# Reshaping a nanobody against an NAD(P)H-binding protein

The surface this nanobody covers runs from a short helical stretch, through a loop, and onto neighbouring strands. It offers aromatic and aliphatic side chains to pack against, along with polar groups and backbone atoms for hydrogen bonding. It belongs to an NAD(P)H-binding protein, and the sequence here may be just one domain.

Target sequence: MIVVTGASGKLGHHVINELLKKVPAGQIVAAVRSPEKTADLAALGVQVRQADYTKPETLASAFSGAEKVLLISSNELGQRESNIRQ

Starting nanobody: QVQLVESGGGLVQAGGSLRLSCAASGSISNIYMMGWYRQAPGKERELVAAILLDGTILYADSVKGRFTISRDNAKNTVYLQMNSLKPEDTAVYYCNFFATPRGRSVSDAQNYWGKGTPVTVSS

This is the structural model for those sequences.
């Protein structure tokens, strides 16, 4: 299972669509601050989890069961792909 | 075991400055976030500042322009420079790392917390 942080932005949507070419949607978790604003990602069959830095317990929950994490910054300009861990 | 050791708190006059430090000891494999939270009496804990793995920095609106977060990745240390302190900044300040211990998988990432360092800003 792959967890994608910062998934609600344009780069995040692009990354998830690229991942869907390679892995089943059920193996992808979109970790976003406001899950209610990402119904389009849920409609693709990916899991959506909250990752809210003001509530640090959500970070641990978002990573639960992850084999790999892809970190995307929340800023679309200057965003960089973060290292996959594992 | 990973342990966080905070320093730099204390009593200061309004308008003054303090520098908080927090170093992680033990074997950490990956640090996804380093941050500072604070809790005033009778209030919920709130985020003050954080640095994400990709270098993105977040500040609470109430401290933006006055506080600066920084890190030294070689020492697994995070800092908080607090300038132009106000009585409203009085709280216990906690450092937080969201990280994976060495030899563990990414699914074992967890929050590590310091014991807290009191900061009192007198008017």
């Amino acid at each position: 299972m792959i967890v994608v942080t910062g998934a609600s932005g344009k780069l995040g949507h692009h990354v998830i669509n690229e991942l869907l070419k390679k892995v089943p949607a059920g193996q992808i978790v979109a970790a976003v601050r406001s899950p209610e604003k990402t119904a389009d990602l849920a409609a693709l069959g990916v899991q959506v989890r909250q990752a809210d830095y003001t509530k640090p317990e959500t970070l641990a929950s978002a990573f639960s069961g992850a084999e790999k994490v892809l970190l995307i910054s929340s800023n679309e300009l200057g965003q960089r792909e973060s290292n996959i861990r594992q | 075991q990973v342990q966080l050791v905070e320093s730099g708190g204390g009593l200061v006059q309004a308008g003054g400055s303090l520098r908080l430090s927090c170093a992680a000891s033990g074997s950490i494999s990956n640090i996804y976030m380093m941050g500072w939270y604070r809790q005033a009496p009778g209030k919920e804990r709130e985020l003050v500042a954080a640095i994400l793995l990709d270098g993105t920095i977040l500040y609470a609106d109430s401290v933006k322009g006055r506080f600066t977060i920084s890190r030294d990745n070689a020492k697994n240390t995070v800092y908080l420079q607090m300038n132009s302190l106000k009585p409203e900044d009085t709280a216990v300040y906690y450092c937080n790392f969201f990280a994976t211990p060495r030899g563990r998988s990414v699914s074992d990432a967890q929050n590590y917390w310091g014991k807290g360092t009191p900061v009192t800003v007198s008017s």

Every structure and outcome below comes from computer prediction, with no binding measured. Numbering is sequential along each chain and follows no antibody scheme. All swaps are in the nanobody, mostly within reach of the target, and lie in its binding loops, CDR1 to CDR3. Each mutant is built on and compared with the template, meaning the best design so far.

## 1. What does Phe98→Tyr do in CDR3?

Prediction: The mutant scores below the template. Phe98 rests against the target's helical Leu59, Ala60 and Phe63, whereas the tyrosine version has no reliable pose. The added hydroxyl may be hard to accommodate on this nonpolar patch.

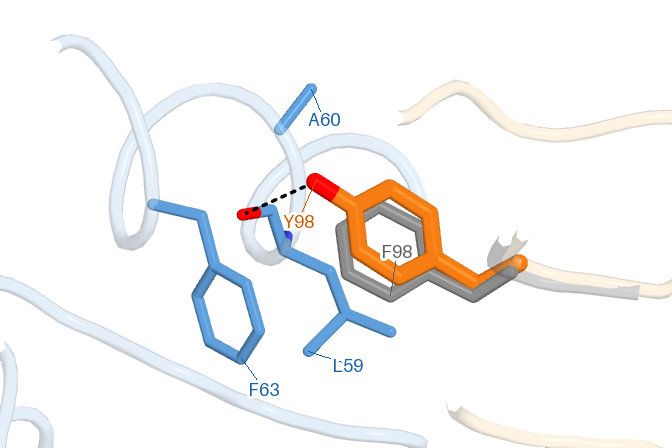
Phe98→Tyr beside Leu59, Ala60 and Phe63, with the old side chain gray, the new one orange and target residues blue. Dashes in these pictures mark polar contacts in a single prediction; a bond that most other predictions lack is treated as absent in the text.

## 2. How do Tyr32→Asp and Ser105→Gly fare together?

Prediction: The pair scores below the template. Tyr32, in CDR1, leans on target Phe63, while Ser105 in CDR3 has no lasting contact. The mutant cannot be placed with confidence. A charge beside Phe63 is a plausible cause, though the two swaps cannot be separated.

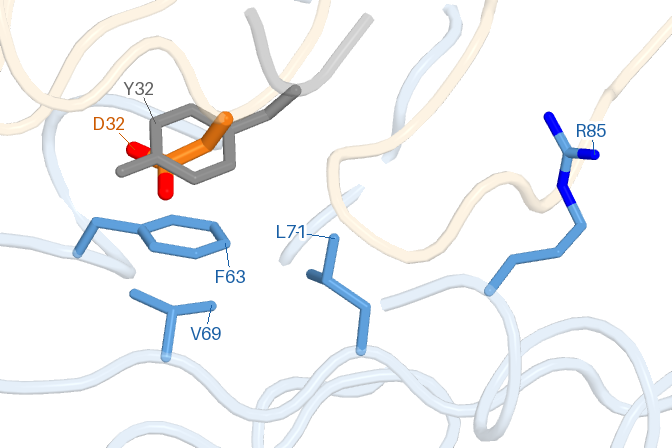
Tyr32→Asp with target Phe63, Val69, Leu71 and Arg85.

## 3. What about Tyr32→Leu?

Prediction: It scores about level with the template, which stays. Leucine keeps the contact with target Phe63, although the nanobody's Val106 loses its own. An aliphatic side chain can apparently stand in for the ring.

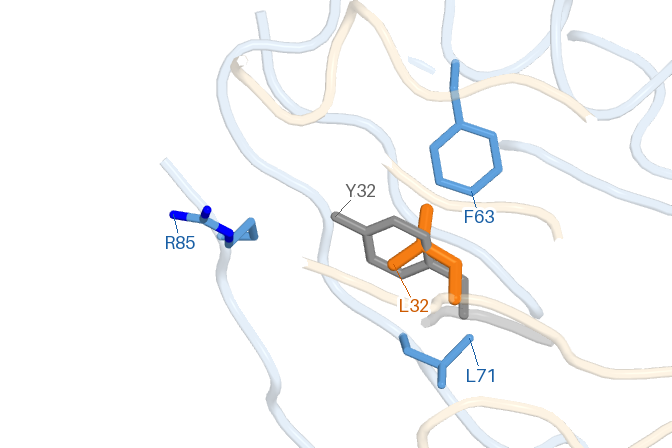
Tyr32→Leu with target Phe63, Leu71 and Arg85.

## 4. And Tyr32→Asn?

Prediction: This one scores below the template. No dependable pose remains to show the contact with target Phe63. Asparagine is about leucine's size and uncharged, so its polarity is the likely problem.

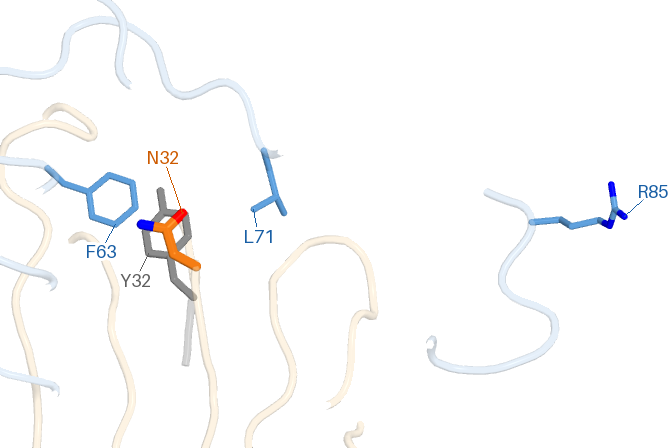
Tyr32→Asn with target Phe63, Leu71 and Arg85.

## 5. What happens with Tyr32→Phe?

Prediction: The mutant scores above the template and replaces it. The ring keeps target Phe63 and now reaches Leu71 and Arg85. Nanobody Leu53 also meets Arg85, while Val106 lets go of Phe63. Without its hydroxyl, the ring seems to settle better between helix and strands.

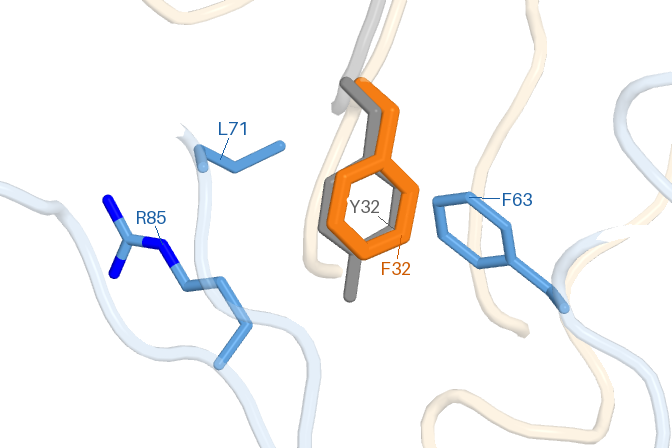
Tyr32→Phe with target Phe63, Leu71 and Arg85.

## 6. How does CDR3 respond to Ser107→Tyr?

Prediction: It scores far below the template. Ser107 lies against the target's loop at Gly65 and Ala66, with a backbone-to-backbone hydrogen bond to Ala66. With tyrosine, the pose becomes uncertain. Such a close approach probably leaves no room for a ring.

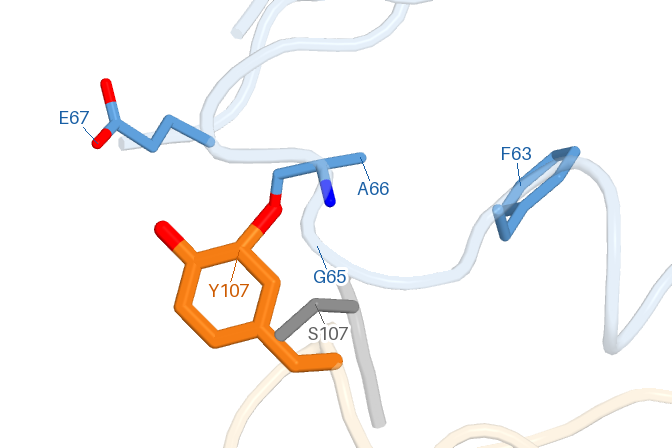
Ser107→Tyr with target Phe63, Gly65, Ala66 and Glu67.

## 7. What comes of Phe98→Val with Val106→Pro?

Prediction: Together these CDR3 swaps score below the template. Phe98 covers the helical patch, and Val106 touches target Ala66, Lys68, Val69, Arg85 and Gln86. The mutant finds no convincing placement. Valine offers less surface at 98 and proline constrains the backbone at 106, so either could be responsible.

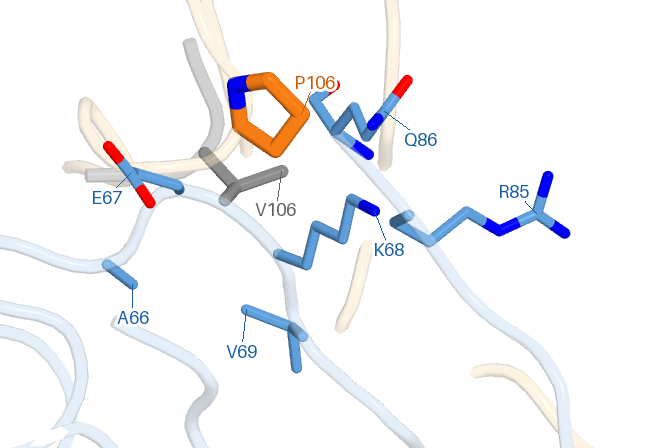
Val106→Pro laid onto the earlier pose, with target Ala66, Glu67, Lys68, Val69, Arg85 and Gln86.

## 8. What does Asp54→Tyr do in CDR2?

Prediction: The swap scores below the template. Asp54 hydrogen bonds to target Ser73 and, through its backbone, to Arg80. The tyrosine mutant has no trustworthy pose, perhaps because a long ring cannot reproduce a short polar contact.

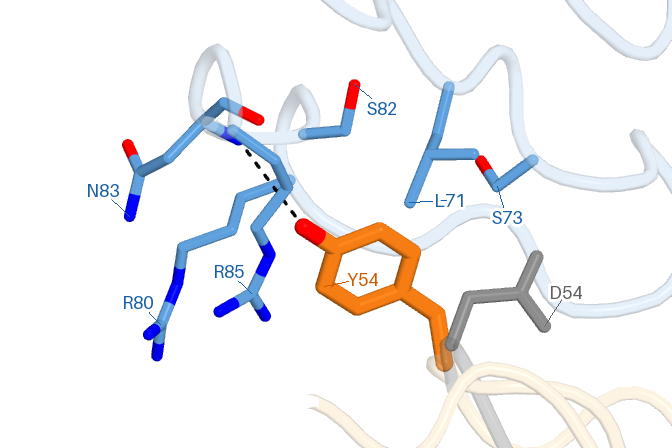
Asp54→Tyr with target Leu71, Ser73, Arg80 and nearby strand residues.

## 9. Where does Phe98→Leu land?

Prediction: It scores below the template, and its position on the target is unresolved. Leucine is nonpolar too, so greasiness alone seems insufficient. Phenylalanine's broad, flat shape may be what fits target Leu59, Ala60 and Phe63.

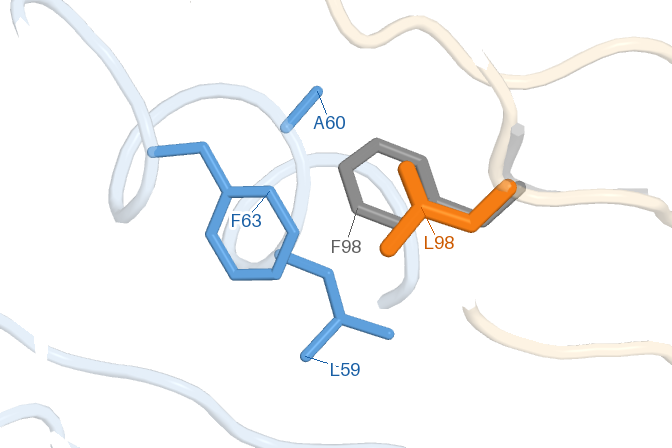
Phe98→Leu with target Leu59, Ala60 and Phe63.

## 10. What about Asp54→Gly?

Prediction: The glycine mutant scores below the template. Removing the side chain removes the group that bonds to target Ser73, and no firm pose emerges. Since both tyrosine and glycine fall short, this position probably needs a compact polar group.

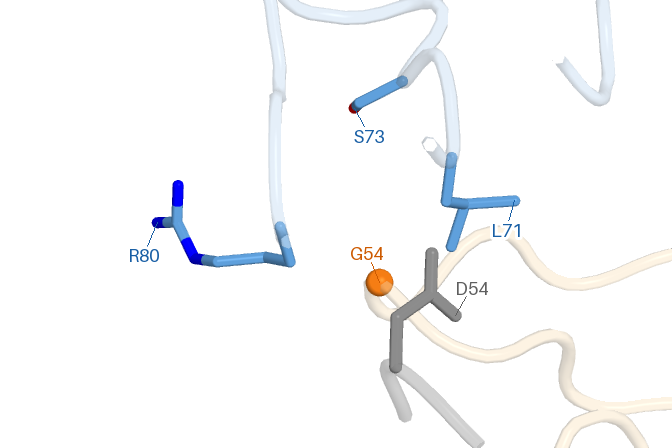
Asp54→Gly with target Leu71, Ser73 and Arg80.

## 11. What follows from Leu58→Gly in CDR2?

Prediction: The score is roughly unchanged, and the template stays. Leu58 rests on target Tyr53, while glycine only grazes Leu77 in a shifted pose. Nanobody Leu52 picks up Leu77, and its Asn30, Phe32 and Leu53 lose target Arg85. The leucine at 58 appears dispensable.

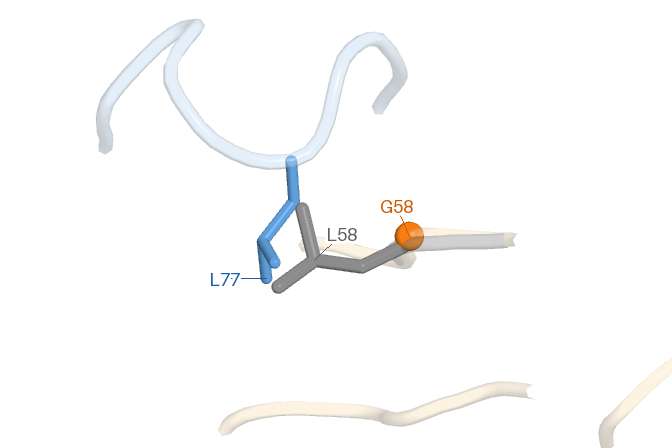
Leu58→Gly near target Leu77, with the old binder laid onto the new pose.

## 12. How does Ser107→Gly fare?

Prediction: It scores above the template and is carried forward. The backbone hydrogen bond to target Ala66 survives, although the packing against Gly65 and Ala66 goes and nanobody Leu53 loses Arg85. The contacts alone do not explain the gain. Glycine may let the loop adopt an easier shape in a tight spot.

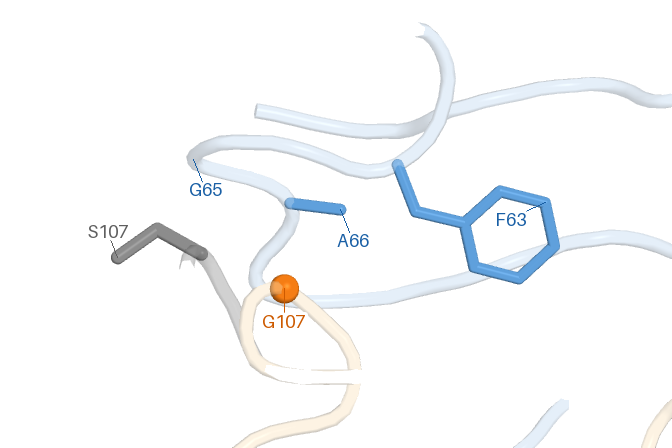
Ser107→Gly with target Phe63, Gly65 and Ala66.

## 13. What does Asp54→Asn change?

Prediction: The mutant scores on a par with the template and is not kept. Aspartate's hydrogen bond to target Ser73 gives way to faint contacts with Leu71, Ile72, Ser73, Glu81 and Asn83. Similar size and polarity seem enough here, even without the charge.

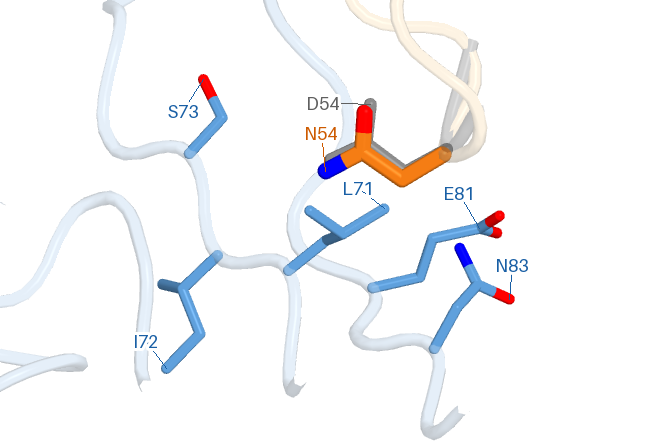
Asp54→Asn with target Leu71, Ile72, Ser73, Glu81 and Asn83, the old binder laid onto the new pose.

## 14. How do Met33→Tyr and Asp54→Met combine?

Prediction: They score far below the template. In CDR1, Tyr33 keeps methionine's contacts with target Tyr53 and Leu59 and adds a hydrogen bond to the Tyr53 backbone. Met54 loses the bond to target Ser73 and merely brushes it. Earlier results make position 54 the likelier cause, but neither swap is isolated.

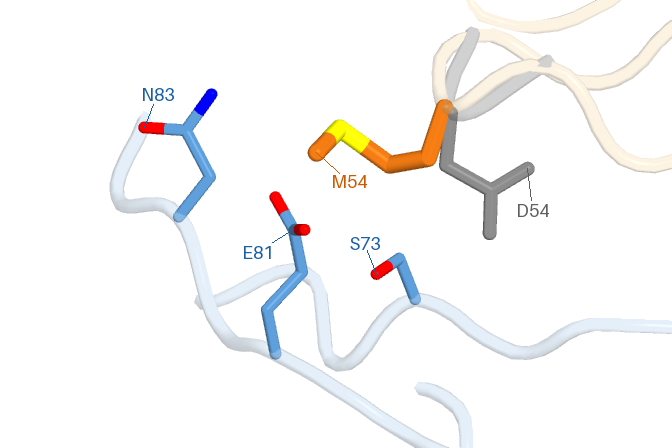
Asp54→Met with target Ser73, Glu81 and Asn83, the old binder laid onto the new pose.

## 15. What about Phe98→Trp with Asn111→Gly?

Prediction: This CDR3 pair scores far below the template, and the model cannot settle on a pose. Asn111 normally sits against target Pro56 and hydrogen bonds to its backbone. Glycine lacks that side chain, while tryptophan may crowd the neighbouring patch that Phe98 covers. Both could contribute.

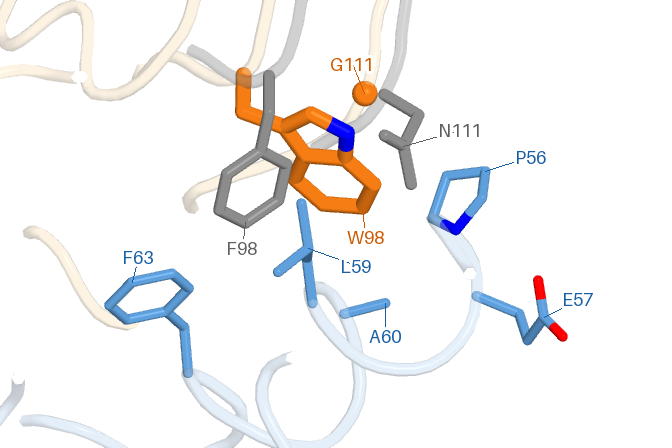
Phe98→Trp and Asn111→Gly with target Pro56, Glu57, Leu59, Ala60 and Phe63.

## 16. And Phe98→Leu with Val106→Ile?

Prediction: The combination scores below the template. Leu98 still meets target Leu59, Ala60 and Phe63, but Ile106 keeps only Val69, losing Ala66 and Lys68. Nanobody Ala109 gains Phe63, while Phe32 slips off Leu71 and Asp54 stops packing against Ser73. Leu98 also fell short alone, so isoleucine's own effect is unclear.

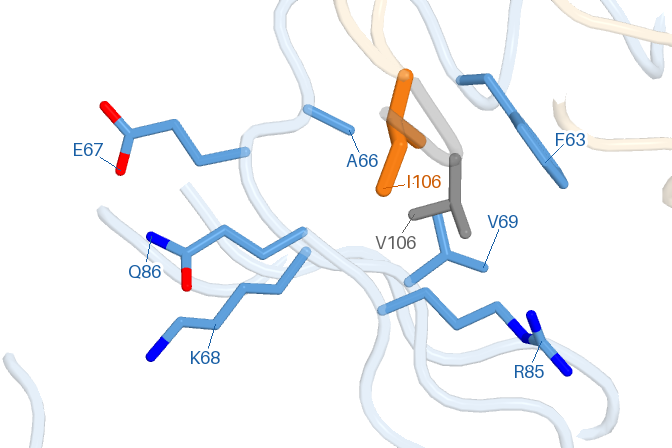
Val106→Ile with target Ala66, Lys68, Val69 and surrounding residues.

## 17. What do Leu52→Asp and Leu58→Lys do in CDR2?

Prediction: The pair scores above the template and becomes the new one. Both leucines had rested on target Tyr53. Asp52 now hydrogen bonds to it, Lys58 skims Tyr53 and Thr54, and nanobody Ala50 gains contact with Tyr53. Polar residues may suit this partly polar neighbourhood, though neither swap can take the credit alone.

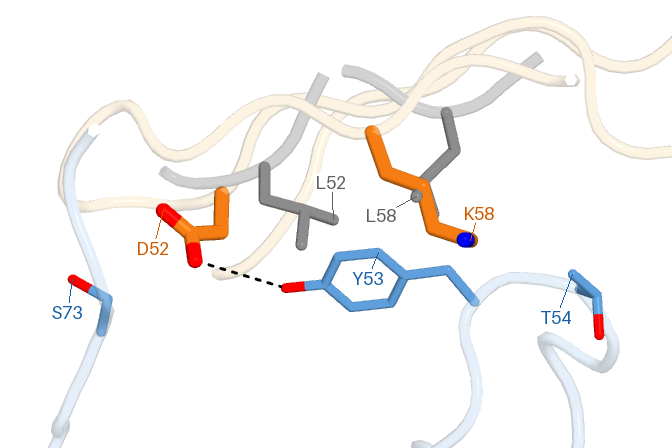
Leu52→Asp and Leu58→Lys with target Tyr53, Thr54 and Ser73.

## 18. What comes of Asn30→Thr with Asp54→Asn?

Prediction: The mutant scores about the same as the template, which stays. In CDR1, Thr30 still touches target Arg85 but lacks asparagine's hydrogen bond. Asn54 keeps a bond to target Asn83 and trades Ser73 for the backbone of Leu71 and Glu81. Nanobody Arg45 gains a salt bridge to target Glu57. These changes may simply balance.

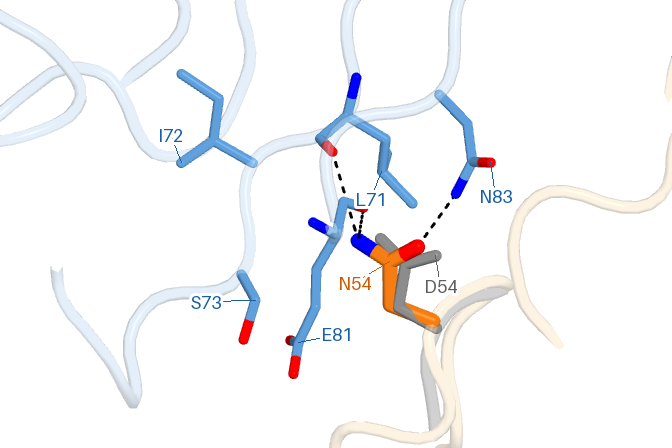
Asp54→Asn with target Leu71, Ile72, Ser73, Glu81 and Asn83.

## 19. How do Met33→Tyr and Asp54→Asn combine?

Prediction: This mutant scores above the template, and both swaps are kept. Where Met33 touches only target Tyr53, Tyr33 also reaches Leu59 and Leu71. Asn54 retains the hydrogen bonds to target Ser73 and Asn83 and adds others to the backbone of Leu71 and Glu81. Its amide can donate hydrogen bonds, which aspartate's carboxylate cannot.

Nanobody Phe32 gains target Val69, Asp52 gains Leu71 and a bond to Ser73, and Leu53 loses Leu71. Asn54 made little difference in earlier mutants, which hints at a role for Tyr33, but the two may depend on each other.

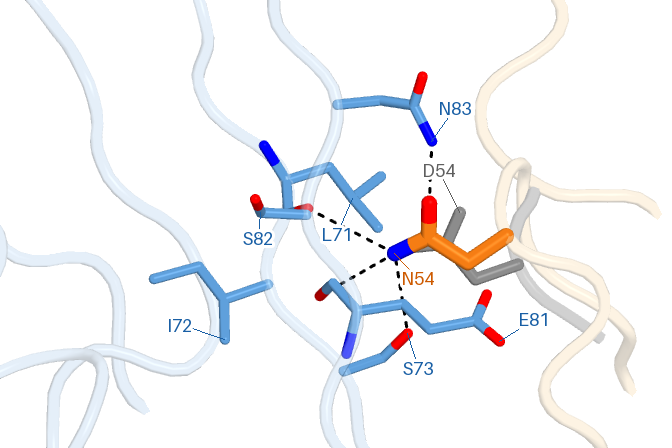
Asp54→Asn with target Leu71, Ile72, Ser73, Glu81, Ser82 and Asn83.

## The resulting design

Mutant 19 is the best overall. It carries Tyr32→Phe, Met33→Tyr, Leu52→Asp, Asp54→Asn, Leu58→Lys and Ser107→Gly, scores far above the starting nanobody, and has a confidently predicted interface.

Final sequence: QVQLVESGGGLVQAGGSLRLSCAASGSISNIFYMGWYRQAPGKERELVAAIDLNGTIKYADSVKGRFTISRDNAKNTVYLQMNSLKPEDTAVYYCNFFATPRGRSVGDAQNYWGKGTPVTVSS

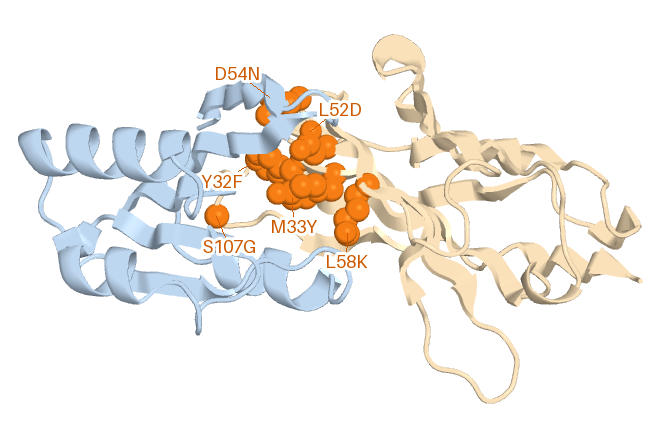
The final complex, with the target pale blue, the nanobody pale orange and side chains that differ from the start as orange spheres.

## What this target wants

The predictions favor aromatic cover for the nonpolar surface formed by target Tyr53, Leu59, Ala60, Phe63, Val69 and Leu71. Phenylalanine is preferred at nanobody positions 32 and 98, and tyrosine fits at 33 when paired with Asn54. Leucine is tolerated at 32, but small polar residues are best avoided there. Every mutant that replaces Phe98 scores lower.

Around target Ser73 and Asn83, they favor compact hydrogen-bonding side chains: asparagine or aspartate at nanobody position 54, with Asp52 nearby, introduced together with Lys58. Tyrosine and glycine at 54 are disfavored, as is methionine in the one pairing tried.

At the target's Ala66 loop, they favor a close backbone approach, with glycine at nanobody position 107 and no bulky ring. Val106 beside it and Asn111 at target Pro56 look worth keeping, although neither is tested alone. The untouched framework residues Tyr37, Leu47 and Trp113 complete the modelled interface along target Tyr53, Thr54 and Pro56.